# Reading a helical binder against a PIN domain, mutation by mutation

The target is a PIN domain-containing protein from Microthrixaceae: MRLLVDTHVWLWWLAGEPLSKKAADLVADPVNEVWLSSASVWEAAIKASLGKLDVPEGALDASLGFDELAIRWAHAEAVKELPLHHRDPFDRMIIAQAQVESMTIVTRDHQFDAYEVQLVAA

The starting design is a minibinder of 68 residues: MSEEIKRLEKRLIIILRAIRNAIRKIERDAKKNGSDEPAEEDLEELEDLFAKLKETAKIYIKALEEEQ

Backbone model:
């Protein structure tokens, strides 16, 4: 499977929170790819600059296990095709990337259920 | 370095972090519950992660030997 971890799950993981049993088994399996979007890093950077988030020490080293998913023009264009269920541009980018790249999103956010995308409960 | 070796290294990093997070959960639960013994489910998860680490490390070492 090609797994795309959403922003909140990534930050919880960095903070020392375990995943659900199912999600933990999937990310630990060498058969699967585990991706982190540049959109998630960008969202976290904005929250940190506003004083709303402390990024844990060693976040870069811990994130070295993820493949970096860069934002491409195809991803940005695909956002316009999404139904207007969300206003959060970072979540919309993650959903668009998952659709374009045929990835499964690892998330605890039930709002993602509204889209045509595969989900795994974190 | 081959793409396989890089992928295996990334997986080792993820597994090691998962082990650390599992241990931290046990520590937090003990603190919250006043030094309660670790839950059997948590010990089983930790055992599974160590088994996954060992298996991945064997594959990684073999891949390194074959590249030489």
């Amino acid at each position: 499977m090609r797994l795309l971890v959403d922003t909140h799950v990534w930050l919880w993981w960095l903070a020392g929170e375990p995943l659900s049993k199912k999600a933990a088994d999937l990310v630990a399996d060498p058969v699967n790819e585990v991706w982190l979007s540049s959109a998630s890093v960008w969202e976290a950077a904005i929250k940190a600059s506003l004083g709303k988030l402390d990024v844990p020490e060693g976040a870069l080293d811990a994130s070295l296990g993820f493949d970096e998913l860069a934002i491409r023009w195809a991803h940005a264009e695909a956002v316009k095709e999404l139904p207007l269920h969300h206003r959060d541009p970072f979540d919309r980018m993650i959903i668009a990337q998952a659709q374009v790249e045929s990835m499964t999103i690892v998330t605890r956010d039930h709002q993602f259920d509204a889209y045509e995308v595969q989900l795994v409960a974190a | 370095m081959s793409e396989e070796i890089k992928r295996l290294e990334k997986r080792l990093i993820i597994i090691l972090r998962a082990i650390r997070n599992a241990i931290r959960k046990i520590e937090r639960d003990a603190k919250k519950n006043g030094s309660d013994e670790p839950a059997e489910e948590d010990l089983e998860e930790l055992e599974d992660l160590f088994a996954k680490l060992k298996e991945t490390a064997k594959i990684y070492i073999k891949a390194l030997e074959e590249e030489q």

The part of the target to keep in mind is a mostly nonpolar patch with charged edges. W13, A15, A24, V27, A28, A62 and L64 come from helices, V34 from a strand, and G16, P18, L19, P30, G65 and F66 from loops. Around them lie the acidic residues E17, D25, D29 and D67 and the basic residue K21. The binder has two helices, helix 1 and helix 2, joined by a loop.

All structures and effects here are computed: a structure prediction model's view of the interface, not a laboratory assay, settles each outcome. Each candidate is compared with the reference, the best design so far. At the outset that is the starting design, for which the model finds no dependable placement on the target.

## K to V at position 10 and I to A at position 13

Both mutations fall on helix 1 of the binder. What happens when a lysine becomes nonpolar and an isoleucine shrinks?

The modelled interface deteriorates, and the reference stays as it is. Neither version has a dependable placement, so contacts cannot explain the result. One possible reason is that the pair removes a positive charge and some nonpolar bulk, both of which could serve a patch with acidic edges.

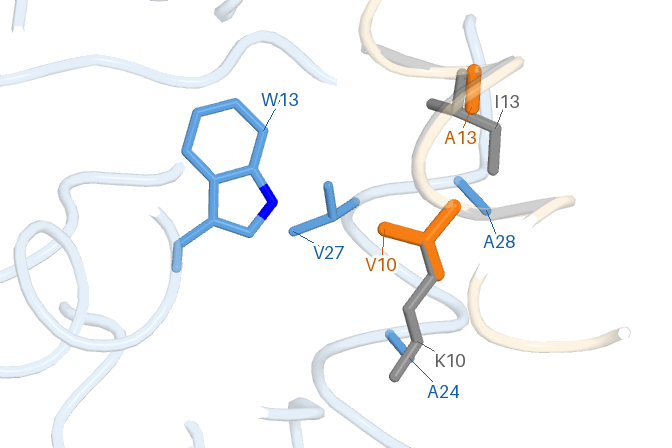
K to V at position 10 and I to A at position 13, near target residues W13, A24, V27 and A28, with the old side chains gray, the new ones orange and the target's residues blue. These views use one predicted model apiece and draw its polar contacts as dashes; a bond that most other predictions lack is treated as absent in the text.

## A to R at position 18, N to D at position 21 and E to F at position 45

Two mutations are on helix 1 and the third is on helix 2. How does the binder fare with a large charged residue, an acid and an aromatic ring added together?

This candidate is predicted to be harmful, so all three mutations are dropped. Again no reliable contacts exist before or after, and the three effects cannot be separated. The new aspartate may be unwelcome near a target edge that carries several acids.

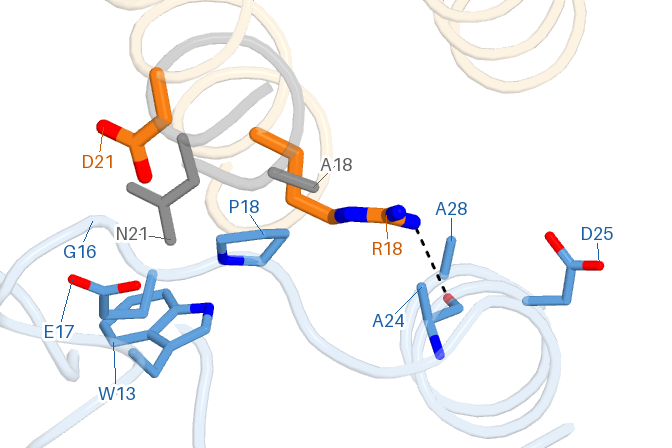
N to D at position 21 and A to R at position 18, with target residues including W13, E17, P18 and D25.

## I to L at position 14 and R to K at position 17

Here each helix 1 residue is exchanged for a close relative. Does the binder notice?

Hardly: the pair is predicted to be harmless, neither helping nor hurting, and the reference is kept. There is no trustworthy contact to compare. The likely reason is that nonpolar character at 14 and positive charge at 17 are both preserved.

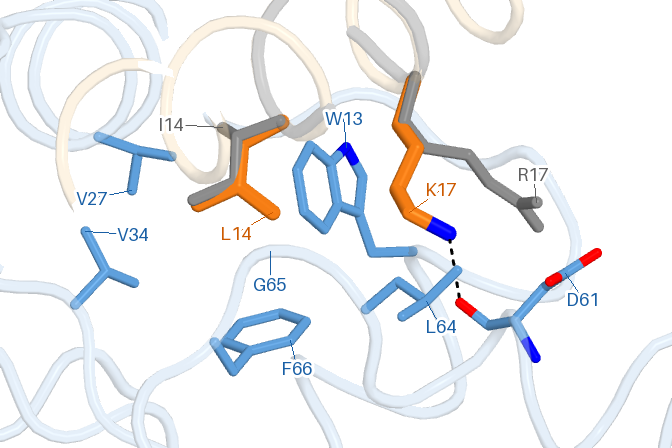
I to L at position 14 and R to K at position 17, with target residues including W13, V34, L64 and F66.

## R to N at position 17, N to D at position 21 and R to E at position 28

All three mutations are on helix 1, and together they make it much more negative. Is that a good trade?

Predicted affinity is lower, and the reference does not change. The model still gives no placement from which to read contacts. Two positive charges are lost and two negative ones gained, which plausibly suits the acidic edges of the target poorly.

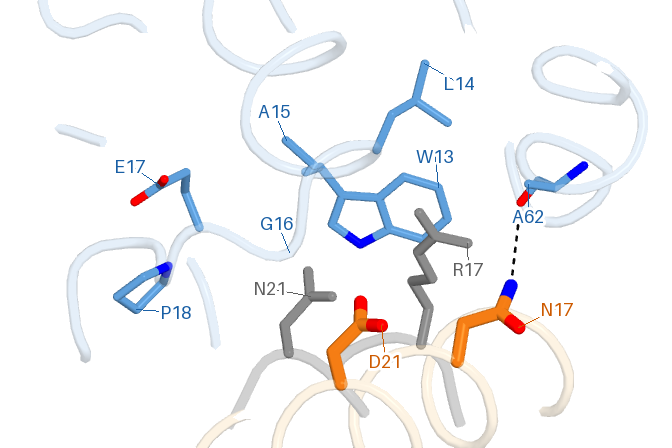
R to N at position 17 and N to D at position 21, with target residues including W13, E17, P18 and A62.

## R to K at position 11, R to Q at position 17 and N to F at position 21

Helix 1 now exchanges one basic residue for another, gives up a charge at 17 and gains an aromatic ring at 21. What should the reader expect?

The modelled interface improves by a large margin, and all three mutations are carried forward. A dependable placement appears. K11 hydrogen-bonds to the backbone of V27, D29 and N32 and lies against A28, D29 and P30. Q17 touches W13 and A62, while F21 meets W13, L14 and A62. F21 probably adds useful nonpolar surface beside the tryptophan, but the three mutations arrive together and none can claim the gain.

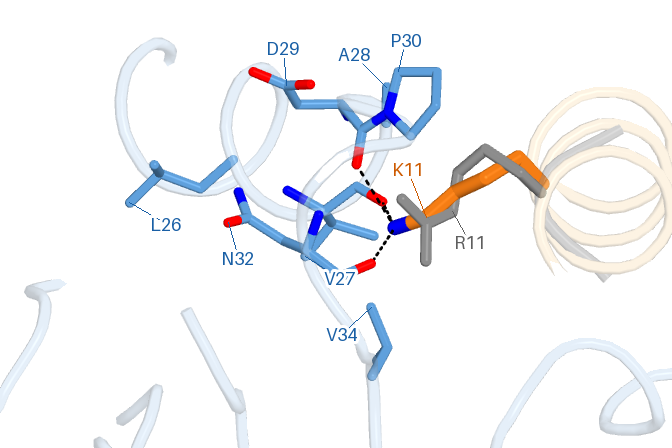
R to K at position 11, with target residues including V27, A28, D29, P30 and N32.

## I to M at position 15, Q to R at position 17 and E to K at position 45

The reference now has Q17, which this candidate returns to arginine. I15, also on helix 1, and E45, on helix 2, change too. Can the new interface absorb this?

It cannot, according to the model: the candidate is expected to hurt badly, and it is set aside. In the reference, I15 rests on A28, Q17 on W13 and A62, and E45 on P18; no dependable contact survives. A charged arginine may fit less well than neutral glutamine against W13 and A62, though the other two mutations could share the blame.

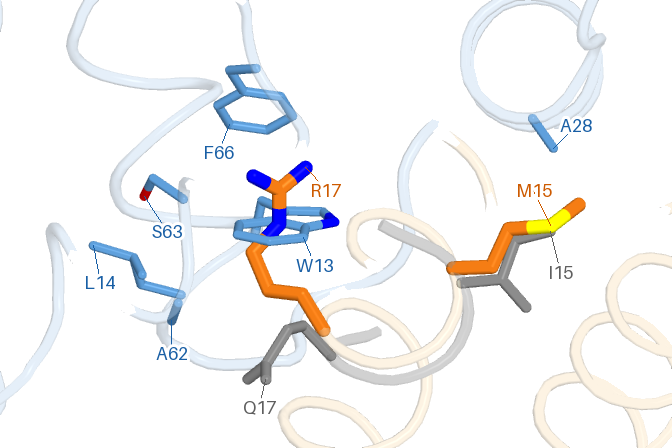
Q to R at position 17 and I to M at position 15, laid onto the earlier design's pose, with target residues including W13, A28 and A62.

## L to M at position 8, I to E at position 14 and I to F at position 15

Three nonpolar residues of helix 1 change, one of them to an acid. Where does that leave the helix?

Predicted affinity is much lower, so the reference stands. Before the change, L8 touches P30, I14 lies against V34, G65 and F66, and I15 meets A28. Afterwards the placement is lost. A charged glutamate at 14 is a poor match for nonpolar V34 and F66, which is a likely contributor.

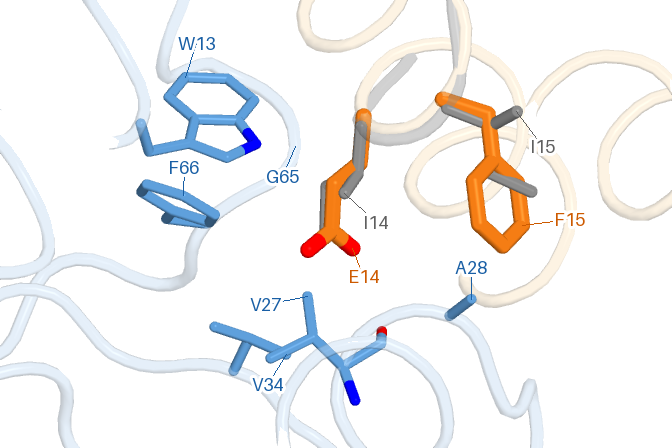
I to E at position 14 and I to F at position 15, laid onto the earlier design's pose, with target residues including V27, A28, V34 and F66.

## K to F at position 10, K to R at position 11 and A to G at position 18

On helix 1, one lysine becomes aromatic, another reverts to arginine, and a small alanine becomes smaller still. Do the contacts hold?

They do not, and the modelled interface deteriorates sharply; nothing is kept. In the reference, K10 forms a salt bridge with D67 and touches G65, K11 makes its backbone hydrogen bonds to V27, D29 and N32, and A18 only grazes W13. Phenylalanine cannot replace the charge facing D67, which may matter here, but the share of each mutation is unknown.

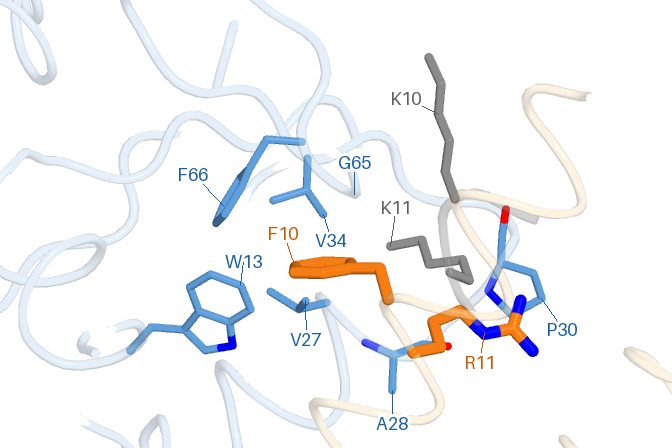
K to R at position 11 and K to F at position 10, with target residues including V27, A28, P30 and G65.

## K to A at position 10, F to L at position 21 and E to W at position 45

This candidate trims K10 and F21 on helix 1 and enlarges E45 on helix 2. Is leucine an adequate stand-in for phenylalanine?

Not in this company: the candidate is predicted to be strongly harmful, and the reference is unchanged. K10's salt bridge with D67, F21's contacts with W13, L14 and A62, and E45's contact with P18 all disappear with the placement. Leucine has no aromatic ring and alanine no charge, so two kinds of contact are probably weakened at once.

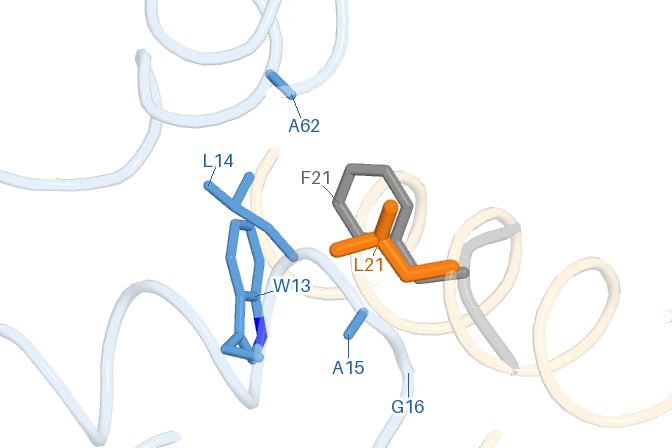
F to L at position 21, laid onto the earlier design's pose, with target residues including W13, L14 and A62.

## Q to T at position 17 and K to F at position 52

Q17 on helix 1 becomes a shorter polar residue, and K52 on helix 2 becomes aromatic. What does the target gain or lose?

On balance it loses: the modelled interface deteriorates, and neither mutation is adopted. This time the placement survives. T17 still touches W13 and A62, and F52 reaches D29 and P30 as well as D25 and A28. However, K52's salt bridge with D25 is gone, as are L8's contact with P30 and E45's with P18. Losing a positive charge beside aspartates probably outweighs the added contact.

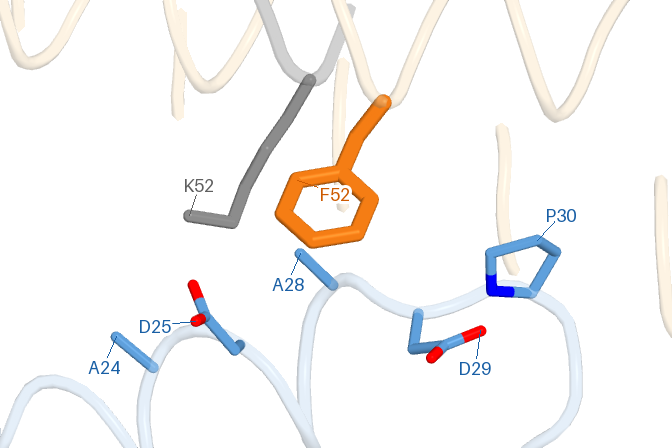
K to F at position 52, with target residues A24, D25, A28, D29 and P30.

## I to Y at position 14, F to M at position 21 and R to H at position 28

All three residues are on helix 1, and all touch the target in the reference. Will different shapes serve as well?

The candidate is expected to hurt severely, and it goes no further. I14 loses V34, G65 and F66; F21 loses W13, L14 and A62; R28 loses its hydrogen bond to the backbone of A15. Tyrosine is much bulkier than isoleucine and may not fit the same space, while methionine lacks the ring of phenylalanine.

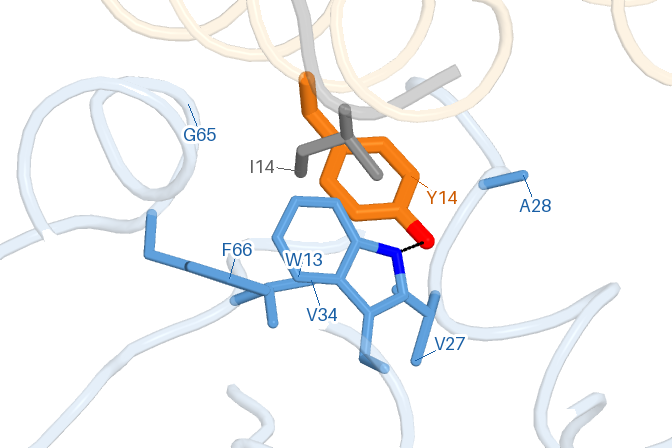
I to Y at position 14, with target residues including V27, V34, G65 and F66.

## F to N at position 21 and E to A at position 67

F21 is on helix 1. E67, near the end of helix 2, has no steady contact with the target. What does asparagine do beside W13?

Predicted affinity is lower, and the reference keeps F21. N21 hydrogen-bonds to the backbone of W13 and touches G16, but the contacts with the W13 side chain, L14 and A62 go. K25 also lets go of G16 and E17, despite new contacts from I13 to L64 and from I14 to W13 and V27. A small polar residue likely offers too little nonpolar surface here, and since position 67 touches nothing, position 21 is the more probable cause.

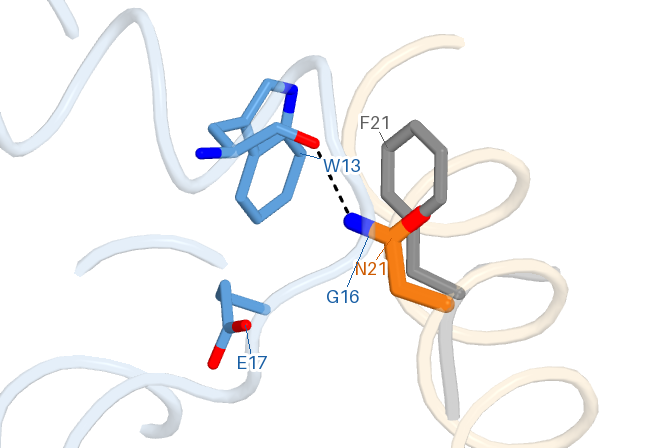
F to N at position 21, with the old binder laid onto the new pose and target residues W13, G16 and E17.

## I to V at position 13, R to L at position 20 and R to I at position 28

Helix 1 loses a little bulk at 13 and two positive charges at 20 and 28. How much does that matter?

A great deal, by the model's reckoning: the modelled interface deteriorates heavily, and the mutations are discarded. I13 had rested on G65, R20 had only skimmed A62, and R28 had hydrogen-bonded to the backbone of A15. Isoleucine cannot offer arginine's charge or hydrogen bonds, a plausible part of the loss.

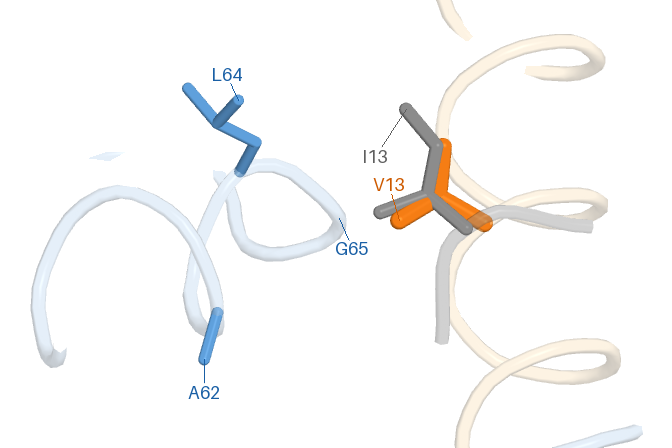
I to V at position 13, with target residues A62, L64 and G65.

## K to T at position 25 and E to L at position 45

K25 on helix 1 sits against G16 and E17, and E45 on helix 2 against P18. Can shorter or nonpolar residues take over?

This pair is predicted to be very harmful, so both original residues stay. The contacts vanish along with the dependable placement. Threonine is shorter than lysine and uncharged, which may leave acidic E17 without a partner, but leucine at 45 could be equally responsible.

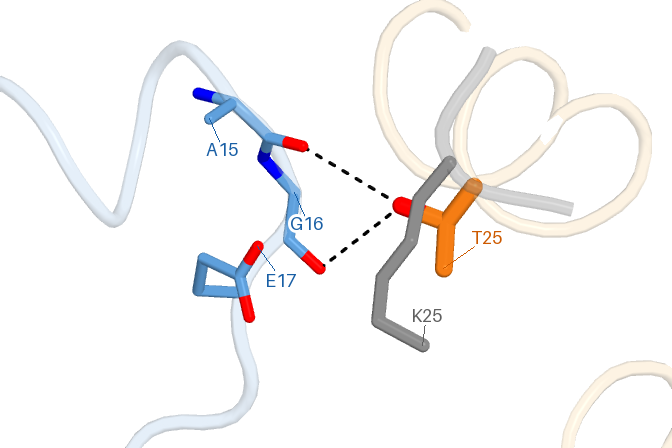
K to T at position 25, with target residues A15, G16 and E17.

## R to M at position 7, Q to T at position 17 and F to V at position 21

Three helix 1 residues become smaller or lose their charge. Which contacts are at stake?

Those of R7 with the backbone of P30, Q17 with W13 and A62, and F21 with W13, L14 and A62. Predicted affinity is far lower, none of them is retained, and the reference remains. Valine is small and not aromatic, so it probably covers W13 less well, though the candidate cannot isolate that effect.

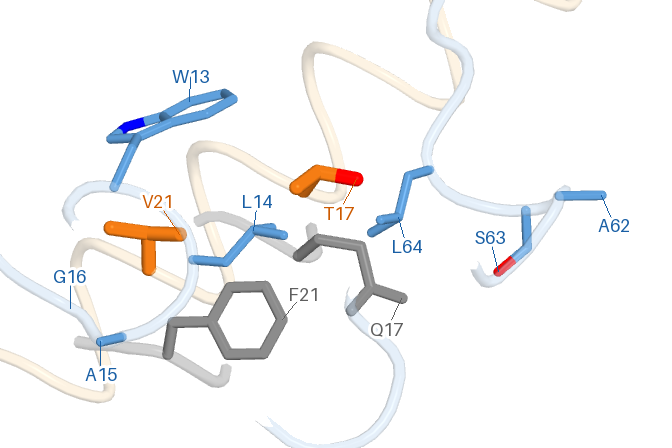
F to V at position 21 and Q to T at position 17, with target residues including W13, L14 and A62.

## I to L at position 14 and A to L at position 18

Both mutations put leucine on helix 1, at 14 in place of isoleucine and at 18 in place of alanine. What does the patch make of them?

It responds well: the modelled interface improves, and both leucines join the reference. L14 keeps V34, G65 and F66 and adds W13 and V27. L18 reaches W13, V27 and A28, where alanine barely met W13. Q17 now hydrogen-bonds to the backbone of A62, while L8 loses P30. The larger nonpolar side chain at 18 probably contributes, but the two mutations are not tested apart.

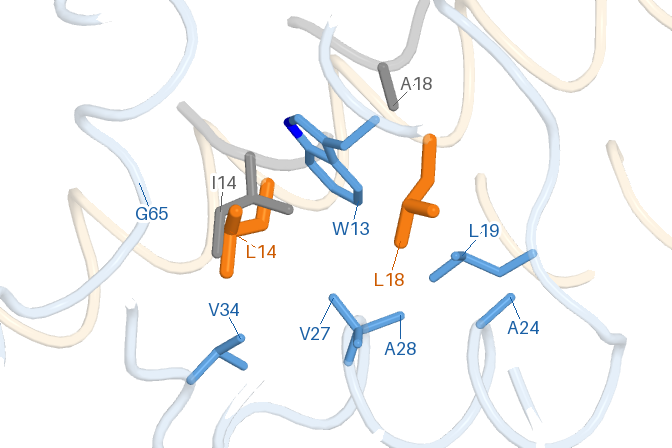
I to L at position 14 and A to L at position 18, with target residues including W13, V27, A28 and V34.

## A to I at position 22, E to H at position 45 and D to S at position 48

A22 on helix 1 has no steady contact, E45 on helix 2 only brushes K21, and D48 nearby holds a salt bridge with K21. Is it wise to give that bridge up?

In this combination, yes: the candidate is predicted to be helpful, and all three mutations are carried forward. I22 now touches P18, H45 lies against K21, and S48 hydrogen-bonds to D25. F21 adds contacts with E17 and P18, and L18 with L19. Removing an acid close to D25 may ease repulsion and offset the lost bridge, but credit belongs to the group.

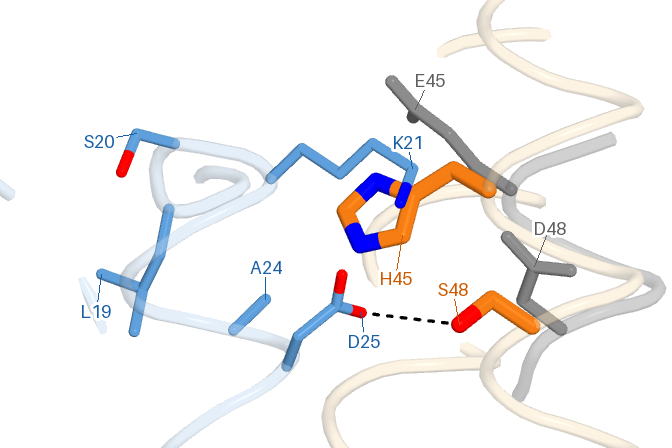
E to H at position 45 and D to S at position 48, with target residues L19, S20, K21, A24 and D25.

## E to K at position 27, S to T at position 35 and A to S at position 39

Position 27 is on helix 1, and 35 and 39 are in the loop. None has steady contact with the target. Does a reversed charge matter out here?

Apparently not: the three are predicted to be harmless, with no real change, and the reference is kept. They still touch nothing. Q17's hydrogen bond to the backbone of A62 drops out, without a visible cost. Distance from the target is the likely reason for the indifference.

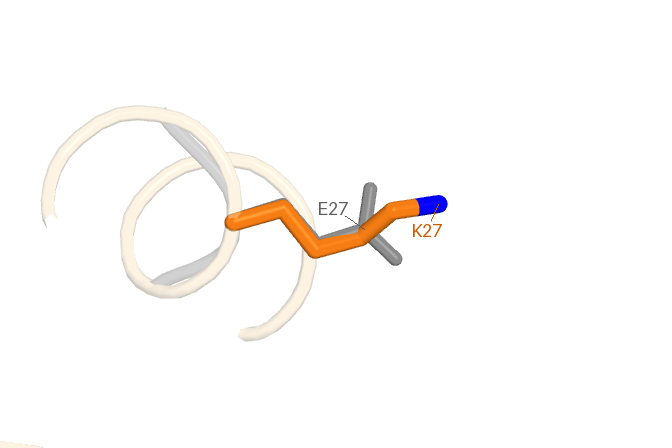
E to K at position 27, with no target residue close enough to be drawn.

## F to L at position 50 and A to E at position 57

Both residues are on helix 2, and neither has steady contact with the target. What follows when one shrinks and the other gains a charge?

Predicted affinity stays about level, so the reference is not replaced. Neither new side chain reaches the target either, which probably explains why so little changes.

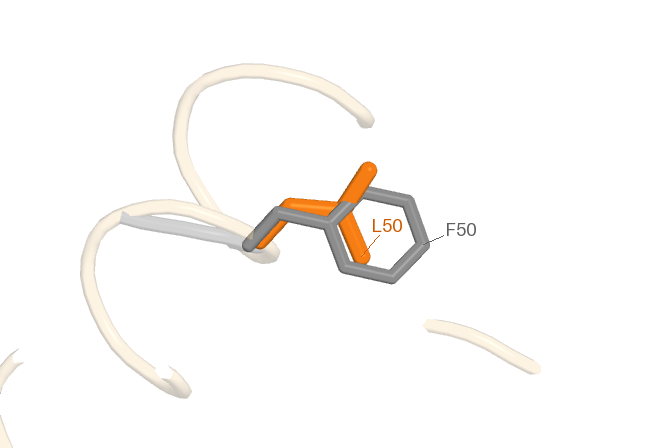
F to L at position 50, with no target residue close enough to be drawn.

## The overall best design

The best design is the reference that gained I22, H45 and S48. It also carries K11, L14, Q17, L18 and F21, and its modelled interface is far better than that of the starting design: MSEEIKRLEKKLILILQLIRFIIRKIERDAKKNGSDEPAEEDLEHLESLFAKLKETAKIYIKALEEEQ

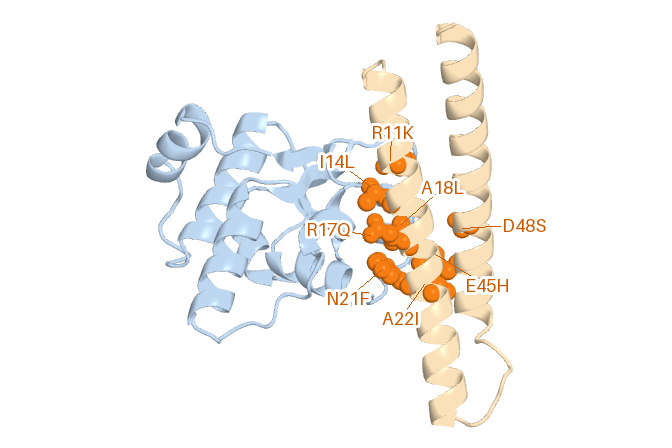
The whole final complex, with the target pale blue, the binder pale orange and the side chains that differ from the start shown as orange spheres.

## What this target wants from a binder

The predictions favor a helix 1 with a nonpolar face. F21 covers W13, G16 and P18, and every replacement tried there (L, M, V and N) accompanies a loss; N is the clearest case. Leucines at 14 and 18 suit W13, V27 and A28, with L14 also reaching V34 and F66. At 14, avoid glutamate and probably tyrosine. Isoleucine is the safer choice at 13 and 15, and I22 adds contact with P18.

Positive charge belongs at the acidic edges: K10 by D67, K11 by D29, R28 by E17, and K52 by D29. Replacing K10 with V, F or A goes badly each time, always alongside other mutations. Position 17 favors glutamine, neutral and polar, over threonine or arginine.

On helix 2, H45 and S48 suit K21 and D25, though they are only tested together with I22. F, K, W and L at 45 all appear in losing combinations. Positions 27, 35, 39, 50 and 57 lie away from the target and tolerate the mutations tried, so they are poor places to look for gains.